# A Nanobody Against a Holophaga Monooxygenase

The surface covered by this nanobody lay toward the C-terminus of an antibiotic biosynthesis monooxygenase from Holophaga. It ran from a helical stretch through a short loop into a strand, with nonpolar side chains and backbone groups on offer along the way.

Target sequence: MIAIVANLHARPGEAPGLEAALRTMVRESCQEPGTLAYGFCREGDAFVVTEYYADESACKAHSEGPALKAFFGKAAPLLADAPVIFQAPLVDGFGFGAPKAH

Starting nanobody: QVQLQESGGGVVGPGGSLRLACAFSGRTLNIFFSAWFRQTPGEERDFVAAILDKGGFTSYGDFVEGRFTITRDNAKNTVNLQMNFLKPEDTADYYCAAAVWRNSHYSPPYWGQGTQVTVSS

A model of the two together, with the target as the first chain:
Amino acid sequence: MIAIVANLHARPGEAPGLEAALRTMVRESCQEPGTLAYGFCREGDAFVVTEYYADESACKAHSEGPALKAFFGKAAPLLADAPVIFQAPLVDGFGFGAPKAH
Amino acid sequence: QVQLQESGGGVVGPGGSLRLACAFSGRTLNIFFSAWFRQTPGEERDFVAAILDKGGFTSYGDFVEGRFTITRDNAKNTVNLQMNFLKPEDTADYYCAAAVWRNSHYSPPYWGQGTQVTVSS
């Protein structure tokens, strides 16, 4: 299982647009078989995205998939800075059961 | 750590072309995001273009209007910006930026020192 934490920072006035792009990304990622969880939180212009993948293959499929392509096209111009990403194998955890709404 | 060095700036007439390059050095294996920004004195930094290394996905600021192309050259370890049909409004300092997908000691992205582009009217 692979975990990702992404830190994004919106340009002044662009946070609503970045939130809208992330809401679409959550909805589209839900359809990816190997994406176990995908969520985000927002405080002002700062966003934190938390992502969990079944394995390296699932993570790769997401990174090369149409959901990320569409998100990047819309969201990258809204960023004040380059994103900061932490990616590692999950050492321990729970709550990664069967996908919801299947 | 990653160091970024821009090159290829200069003076060009309206409608001309320039190719900017950003050379990466240091620990470059984990770069996943590369971008170009620009800034004029007294203004906020503007997004120009970005590329994701894994999927090759690109994004451009609206003002680019199809005139610029960002590419990643893994053999030369550079990110390049081909700028065509340049306008006086494109006059700015151009900065490259990079982000890594694993950074145990630092959260901020890496930035170059900039290269000046001047489009004379």

Residues are numbered sequentially along each chain, without an antibody numbering scheme. At the start, the binder's CDR2 lay against the target's helical stretch around Phe72, while CDR1 and CDR3 met the loop and strand between Asp81 and Gln87. Framework Asp46 formed a salt bridge with target Arg11.

Every swap was made in the binder, and each mutant was compared with the incumbent, the best design up to that point. However plausible they seem, the structures and binding effects here were computed, not measured.

## 1. Phe57→Ala and Trp101→Phe

When Phe57→Ala and Trp101→Phe were introduced, predicted binding weakened. In CDR2, Phe57 had lain across target Glu64, Leu68 and Lys69, whereas alanine met Lys69 and Phe72. Binder Ser59 also lost its hydrogen bond to the target's Phe72 backbone. In CDR3, Phe101 kept tryptophan's partners, target Ile85 and Gln87. Reduced helix coverage was a plausible cause, though neither swap was isolated.

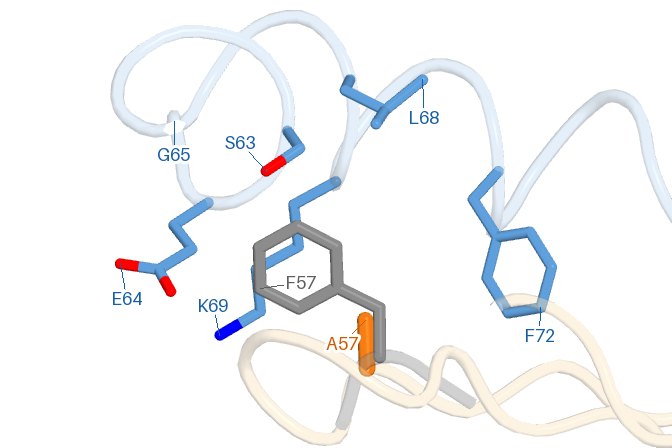
Phe57→Ala beside target Glu64, Leu68, Lys69 and Phe72, with the old side chain gray, the new one orange and target residues blue. These views use one predicted model apiece and draw its polar contacts as dashes; the discussion ignores those that don't recur across predictions.

## 2. Pro109→Ala

With Pro109→Ala in CDR3, engagement of the target was expected to be impaired. Proline had rested on the target's Asp81 and Ala82, but alanine reached only Ala82. In this setting, the ring may have supplied useful contact or loop rigidity.

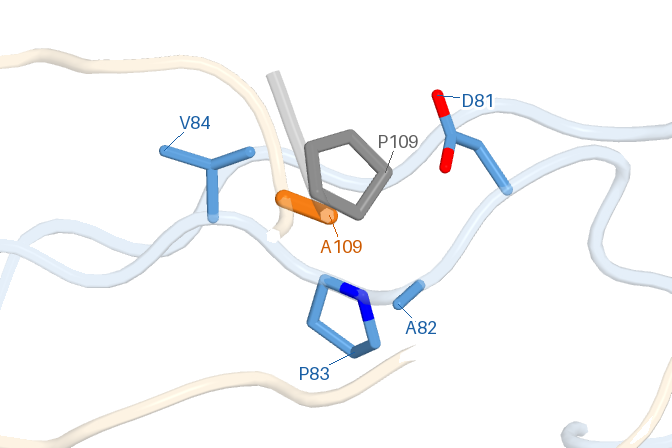
Pro109→Ala near target Asp81 and Ala82.

## 3. Phe32→Ile and Ser59→Lys

Phe32→Ile with Ser59→Lys sharply weakened predicted affinity, and no reliable bound arrangement emerged. Phe32 in CDR1 had touched target Ile85. Ser59 in CDR2 had nestled against target Phe72 and Gly73, hydrogen bonding to their backbone. A long, charged lysine might fit poorly so close to a helix, but either swap could have contributed.

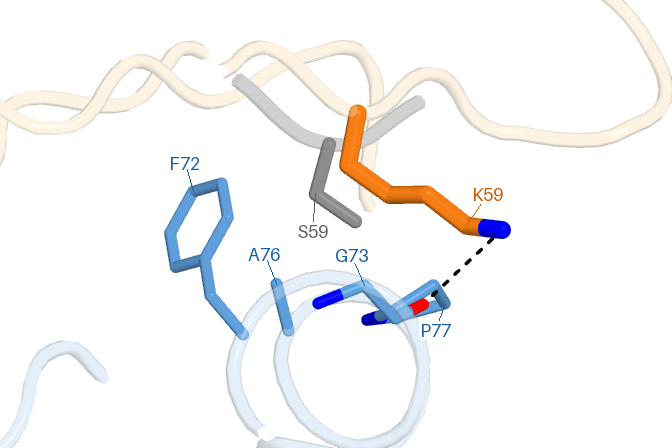
Ser59→Lys near target Phe72 and Gly73.

## 4. Phe57→Arg and Asn103→Tyr

When Phe57→Arg and Asn103→Tyr entered the incumbent, modelled binding fell steeply. Arg57 hydrogen bonded to the target's Ser63 backbone and touched Lys69 and Phe72, but gave up Glu64 and Leu68. In CDR3, Asn103 had grazed target Phe86, while tyrosine lay along Gln87, Ala88 and Pro89.

As in mutant 1, binder Ser59 lost its bond to target Phe72. This hinted that the ring at 57 helped seat CDR2, although the second swap again clouded the reading.

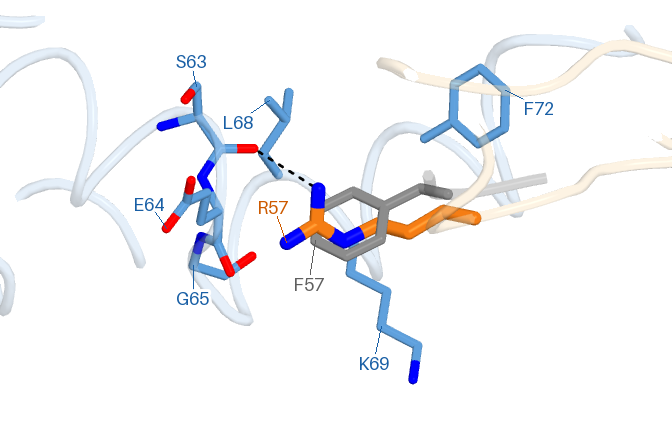
Phe57→Arg among target Ser63, Glu64, Leu68, Lys69 and Phe72.

## 5. Phe32→Asn

If the binder took on Phe32→Asn, its engagement was predicted to be roughly preserved, and the incumbent stayed. Asparagine touched target Ile85 just as phenylalanine had, so this contact apparently needed no aromatic ring. That shifted suspicion in mutant 3 toward Lys59, without clearing Ile32.

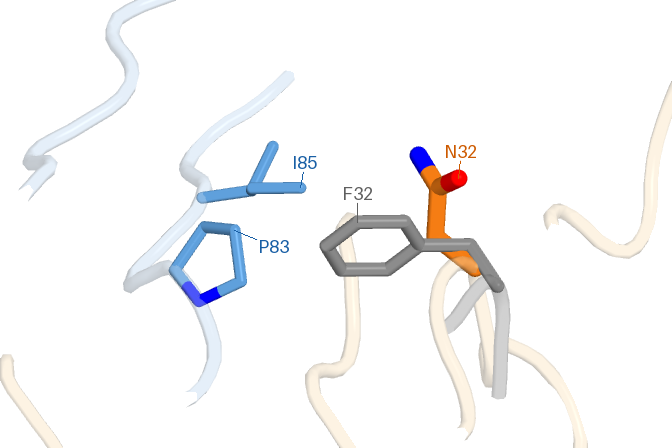
Phe32→Asn beside target Pro83 and Ile85.

## 6. Ser107→Tyr and Pro109→Tyr

The CDR3 pair Ser107→Tyr and Pro109→Tyr lowered predicted affinity. Position 107 traded a glancing contact with target Val84 for one with Ala82. Tyr109 kept proline's partners, target Asp81 and Ala82, and binder Ser104 gained target Phe86. These contacts did not explain the decline, though two bulky rings may have been awkward for the loop to accommodate.

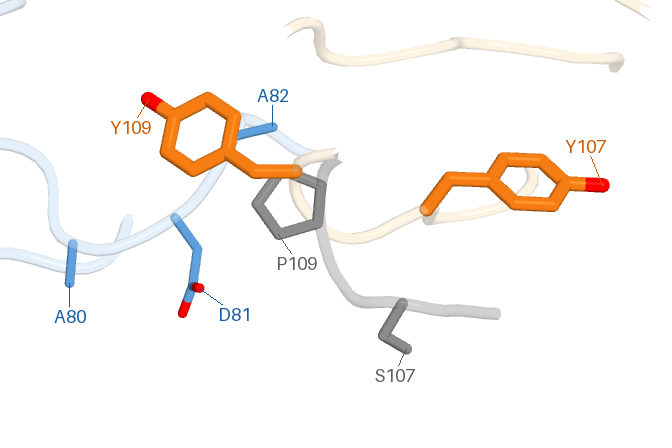
Ser107→Tyr and Pro109→Tyr near target Ala80, Asp81 and Ala82, with the old binder laid onto the new pose.

## 7. Phe33→Arg

When Phe33→Arg was introduced into CDR1, computed binding deteriorated severely, leaving no trustworthy pose. Phenylalanine had spanned the target's Phe72, Ala82 and Pro83, where helix and loop formed a nonpolar patch. Burying arginine's charge there would probably be costly, since these side chains could not replace the water around it.

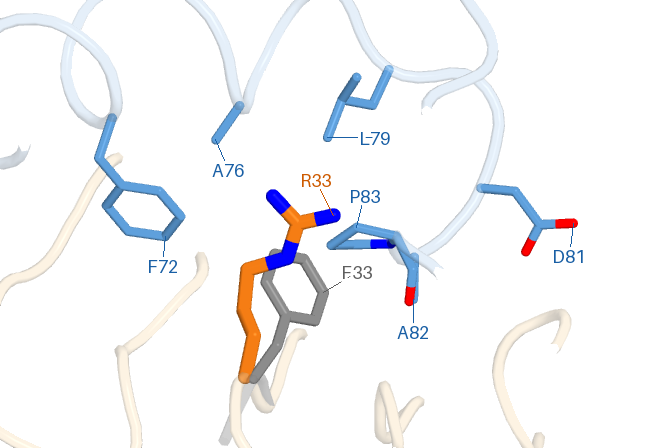
Phe33→Arg near target Phe72, Ala82 and Pro83, with the mutant laid onto the earlier design's pose.

## 8. Ala99→Thr and Trp101→Phe

With Ala99→Thr and Trp101→Phe in CDR3, engagement was expected to be greatly enhanced, and this mutant became the incumbent. Ala99 had only brushed target Ala82 and Pro83. Threonine, which carries both a hydroxyl and a methyl group, hydrogen bonded to the Pro83 backbone and leaned on Ile85. Phe101 kept target Ile85 but released Gln87.

Elsewhere, binder Phe33 gained target Leu79, binder Phe37 gained target Ala80, and binder His105 formed a main-chain hydrogen bond with target Gln87. The pair seemed to settle CDR3 along the strand, but the credit could not be divided.

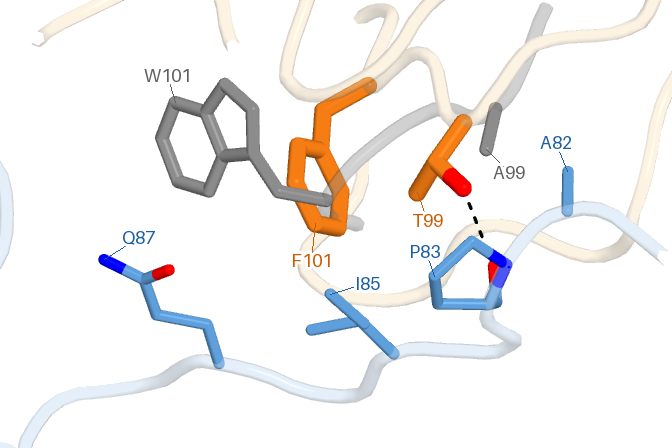
Ala99→Thr and Trp101→Phe against target Ala82, Pro83, Ile85 and Gln87.

## 9. His105→Tyr

His105→Tyr greatly reduced predicted affinity relative to the new incumbent. This CDR3 histidine had covered target Phe86, Gln87 and Ala88, with a main-chain bond to Gln87. Tyrosine merely skimmed Ile85 and Phe86. Binder Ser107 lost its own main-chain bond to target Ile85, and binder Phe101 moved from Ile85 to Gln87. In this background, the loop appeared to have slipped from its pairing with the strand.

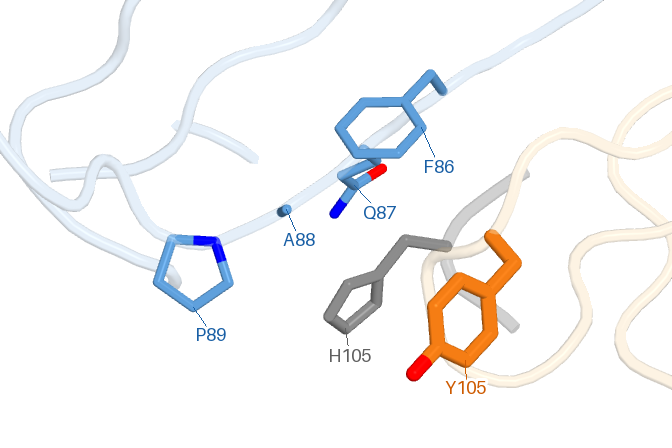
His105→Tyr near target Phe86, Gln87, Ala88 and Pro89.

## 10. Pro109→Ala

When Pro109→Ala was introduced alongside Thr99 and Phe101, predicted binding improved, and the mutant became the incumbent. Here proline had touched target Asp81 and Val84. Alanine rested on Ala82 instead, and binder Phe57 gained target Phe72.

The same swap had been unfavorable in mutant 2. Perhaps the altered CDR3 benefited from a more flexible backbone, although the contacts alone did not account for the reversal.

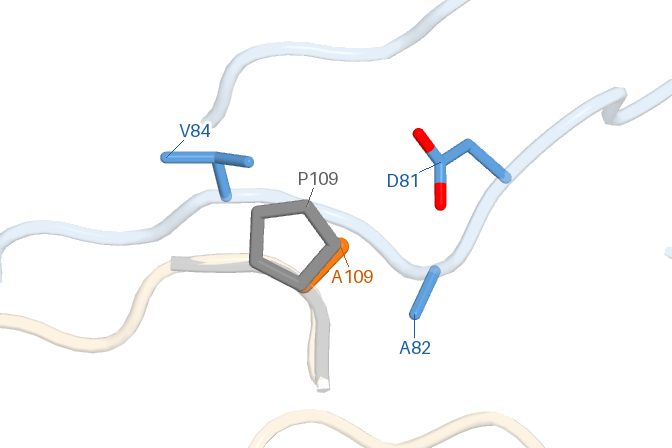
Pro109→Ala among target Asp81, Ala82 and Val84.

## 11. His105→Tyr

If this incumbent took on His105→Tyr, engagement was expected to stay about the same, so the swap was not kept. Tyrosine retained target Phe86, Gln87 and Ala88, along with the main-chain bond to Gln87. It lost a further bond that histidine made to the Gln87 backbone, but reached Pro89. The strand pairing survived, unlike in mutant 9, suggesting that Ala109 let the loop accommodate the larger ring.

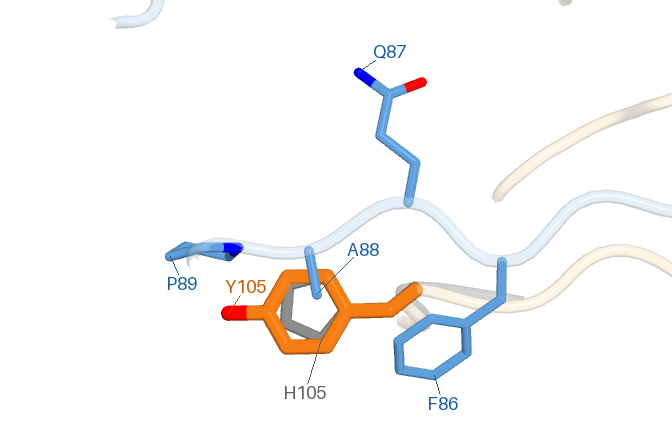
His105→Tyr along target Phe86, Gln87, Ala88 and Pro89.

## 12. Tyr106→Asp

Tyr106→Asp in CDR3 weakened predicted affinity. Tyrosine had lain over the target's Val84 and Phe86, whereas aspartate scarcely reached Ile85. Because side chains alternate along a strand, Val84 and Phe86 presented one nonpolar face, which a short, charged residue was probably ill suited to cover.

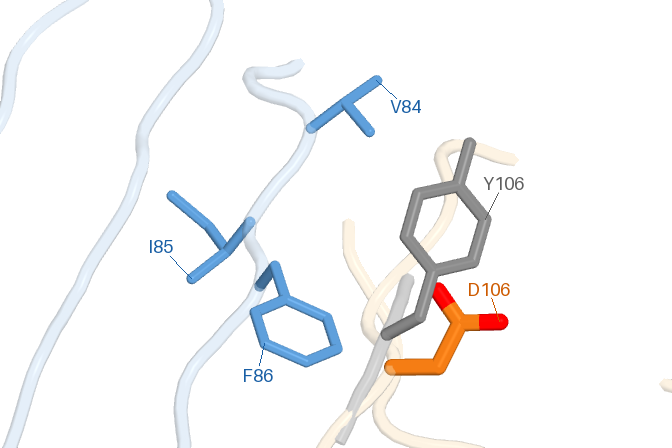
Tyr106→Asp beside target Val84, Ile85 and Phe86.

## 13. His105→Phe and Tyr106→Ser

When His105→Phe and Tyr106→Ser were introduced together, modelled binding dropped sharply. Phe105 held only target Phe86, losing Ala88 and all bonding to Gln87, and Ser106 found no lasting partner. Binder Phe57 also left target Phe72. New contacts from binder Ser59 and Thr99 to target Gly73 and Pro83, respectively, evidently did not compensate. The pair seemed to loosen the hold on the strand, with each swap's share unknown.

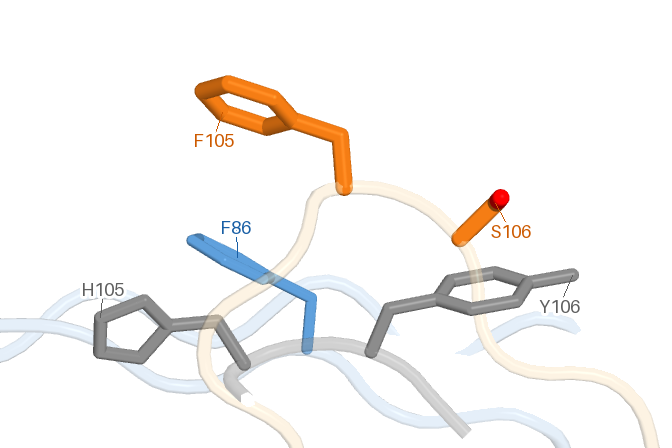
His105→Phe and Tyr106→Ser near target Phe86, with the old binder laid onto the new pose.

## 14. Phe33→Ile

With Phe33→Ile, engagement was predicted to be badly impaired. Isoleucine kept target Phe72 and Pro83 but lost Leu79 and Ala82, while binder Phe101 picked up target Gln87. Being nonpolar was apparently not enough at position 33: a branched side chain seemed unable to fill the space as a broad, flat ring did.

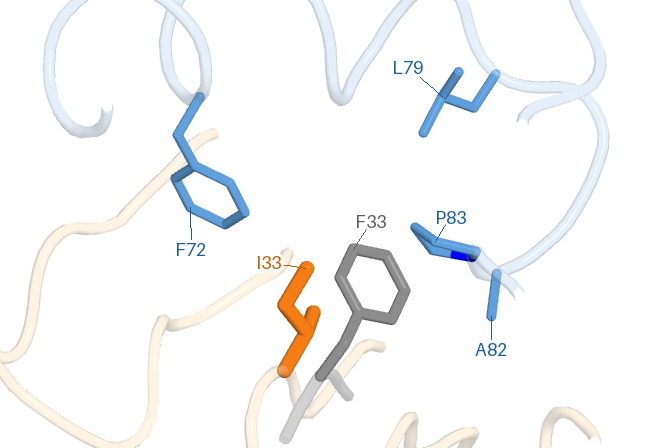
Phe33→Ile among target Phe72, Leu79, Ala82 and Pro83.

## 15. Phe33→Tyr and His105→Tyr

Phe33→Tyr with His105→Tyr left predicted affinity essentially as it was, and the incumbent stood. Tyr33 kept target Phe72, Ala82 and Pro83 but lost Leu79, and Tyr105 made the same contacts as in mutant 11. Binder Phe37 lost target Asp81, and binder Phe57 lost target Phe72.

Since His105→Tyr alone had been neutral in this background, Tyr33 appeared tolerated too. An aromatic ring there seemed to matter more than reaching Leu79.

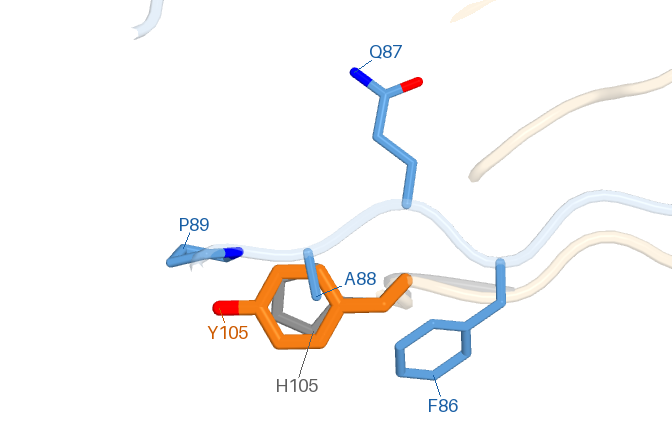
His105→Tyr next to target Phe86, Gln87, Ala88 and Pro89.

## 16. Ala97→Ile

When Ala97→Ile was introduced at the base of CDR3, predicted binding weakened. Alanine had grazed target Ala82, while isoleucine pressed on Asp81 and Ala82. In the binder's framework, the Arg45 backbone gained a hydrogen bond to target Arg11, but Phe37 lost target Ala80 and Asp81, and Glu44 lost target Pro12. The added bulk may have pushed the framework away from the target's loop.

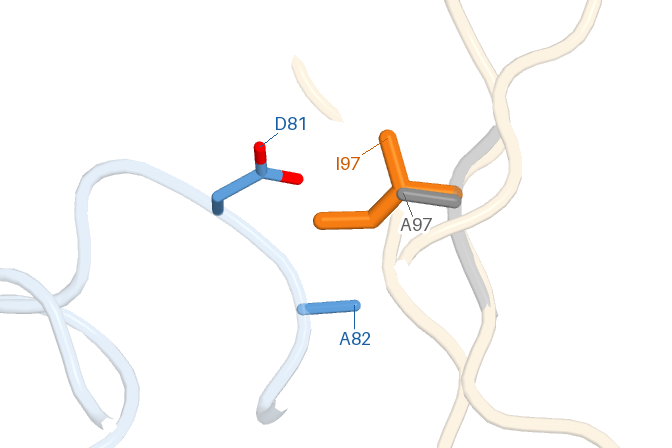
Ala97→Ile beside target Asp81 and Ala82.

## What this target wanted

The best design was mutant 10, carrying Ala99→Thr, Trp101→Phe and Pro109→Ala. It was predicted to bind far better than the starting nanobody, with a confidently modelled interface.

Final nanobody: QVQLQESGGGVVGPGGSLRLACAFSGRTLNIFFSAWFRQTPGEERDFVAAILDKGGFTSYGDFVEGRFTITRDNAKNTVNLQMNFLKPEDTADYYCAATVFRNSHYSPAYWGQGTQVTVSS

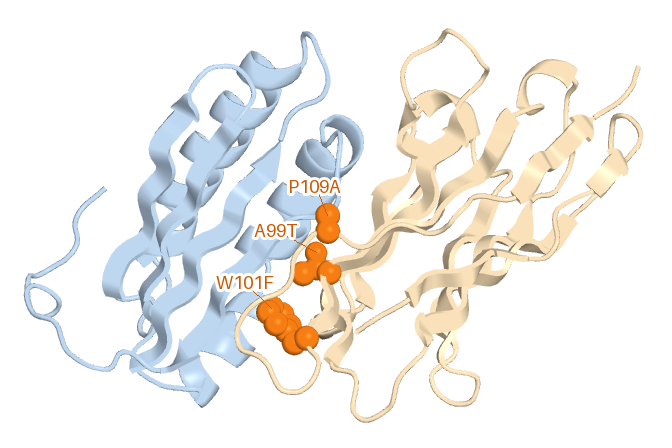
The whole final complex, with the target pale blue, the binder pale orange and side chains that differ from the start as orange spheres.

The predictions favored an aromatic ring at binder position 33, over the target's Phe72, Ala82 and Pro83, while position 32 also accepted asparagine. Along the helix, they favored keeping the binder's broad Phe57 and small, hydrogen-bonding Ser59, though both were changed only in paired swaps.

Along the target's strand, they favored backbone hydrogen bonds backed by nonpolar cover. Binder Thr99 bonded to Pro83, Ser107 to Ile85 and His105 to Gln87, while Phe101 covered Ile85 and Tyr106 covered Val84 and Phe86. Small alanines suited binder positions 97 and 109, the latter only once Thr99 and Phe101 were present. Tyrosine at 105 was tolerated only after Ala109 had joined them.

The predictions argued against charge on the nonpolar patches, loss of the ring at 33 or 106, added bulk at 97, and any change that pulled CDR3 off the strand.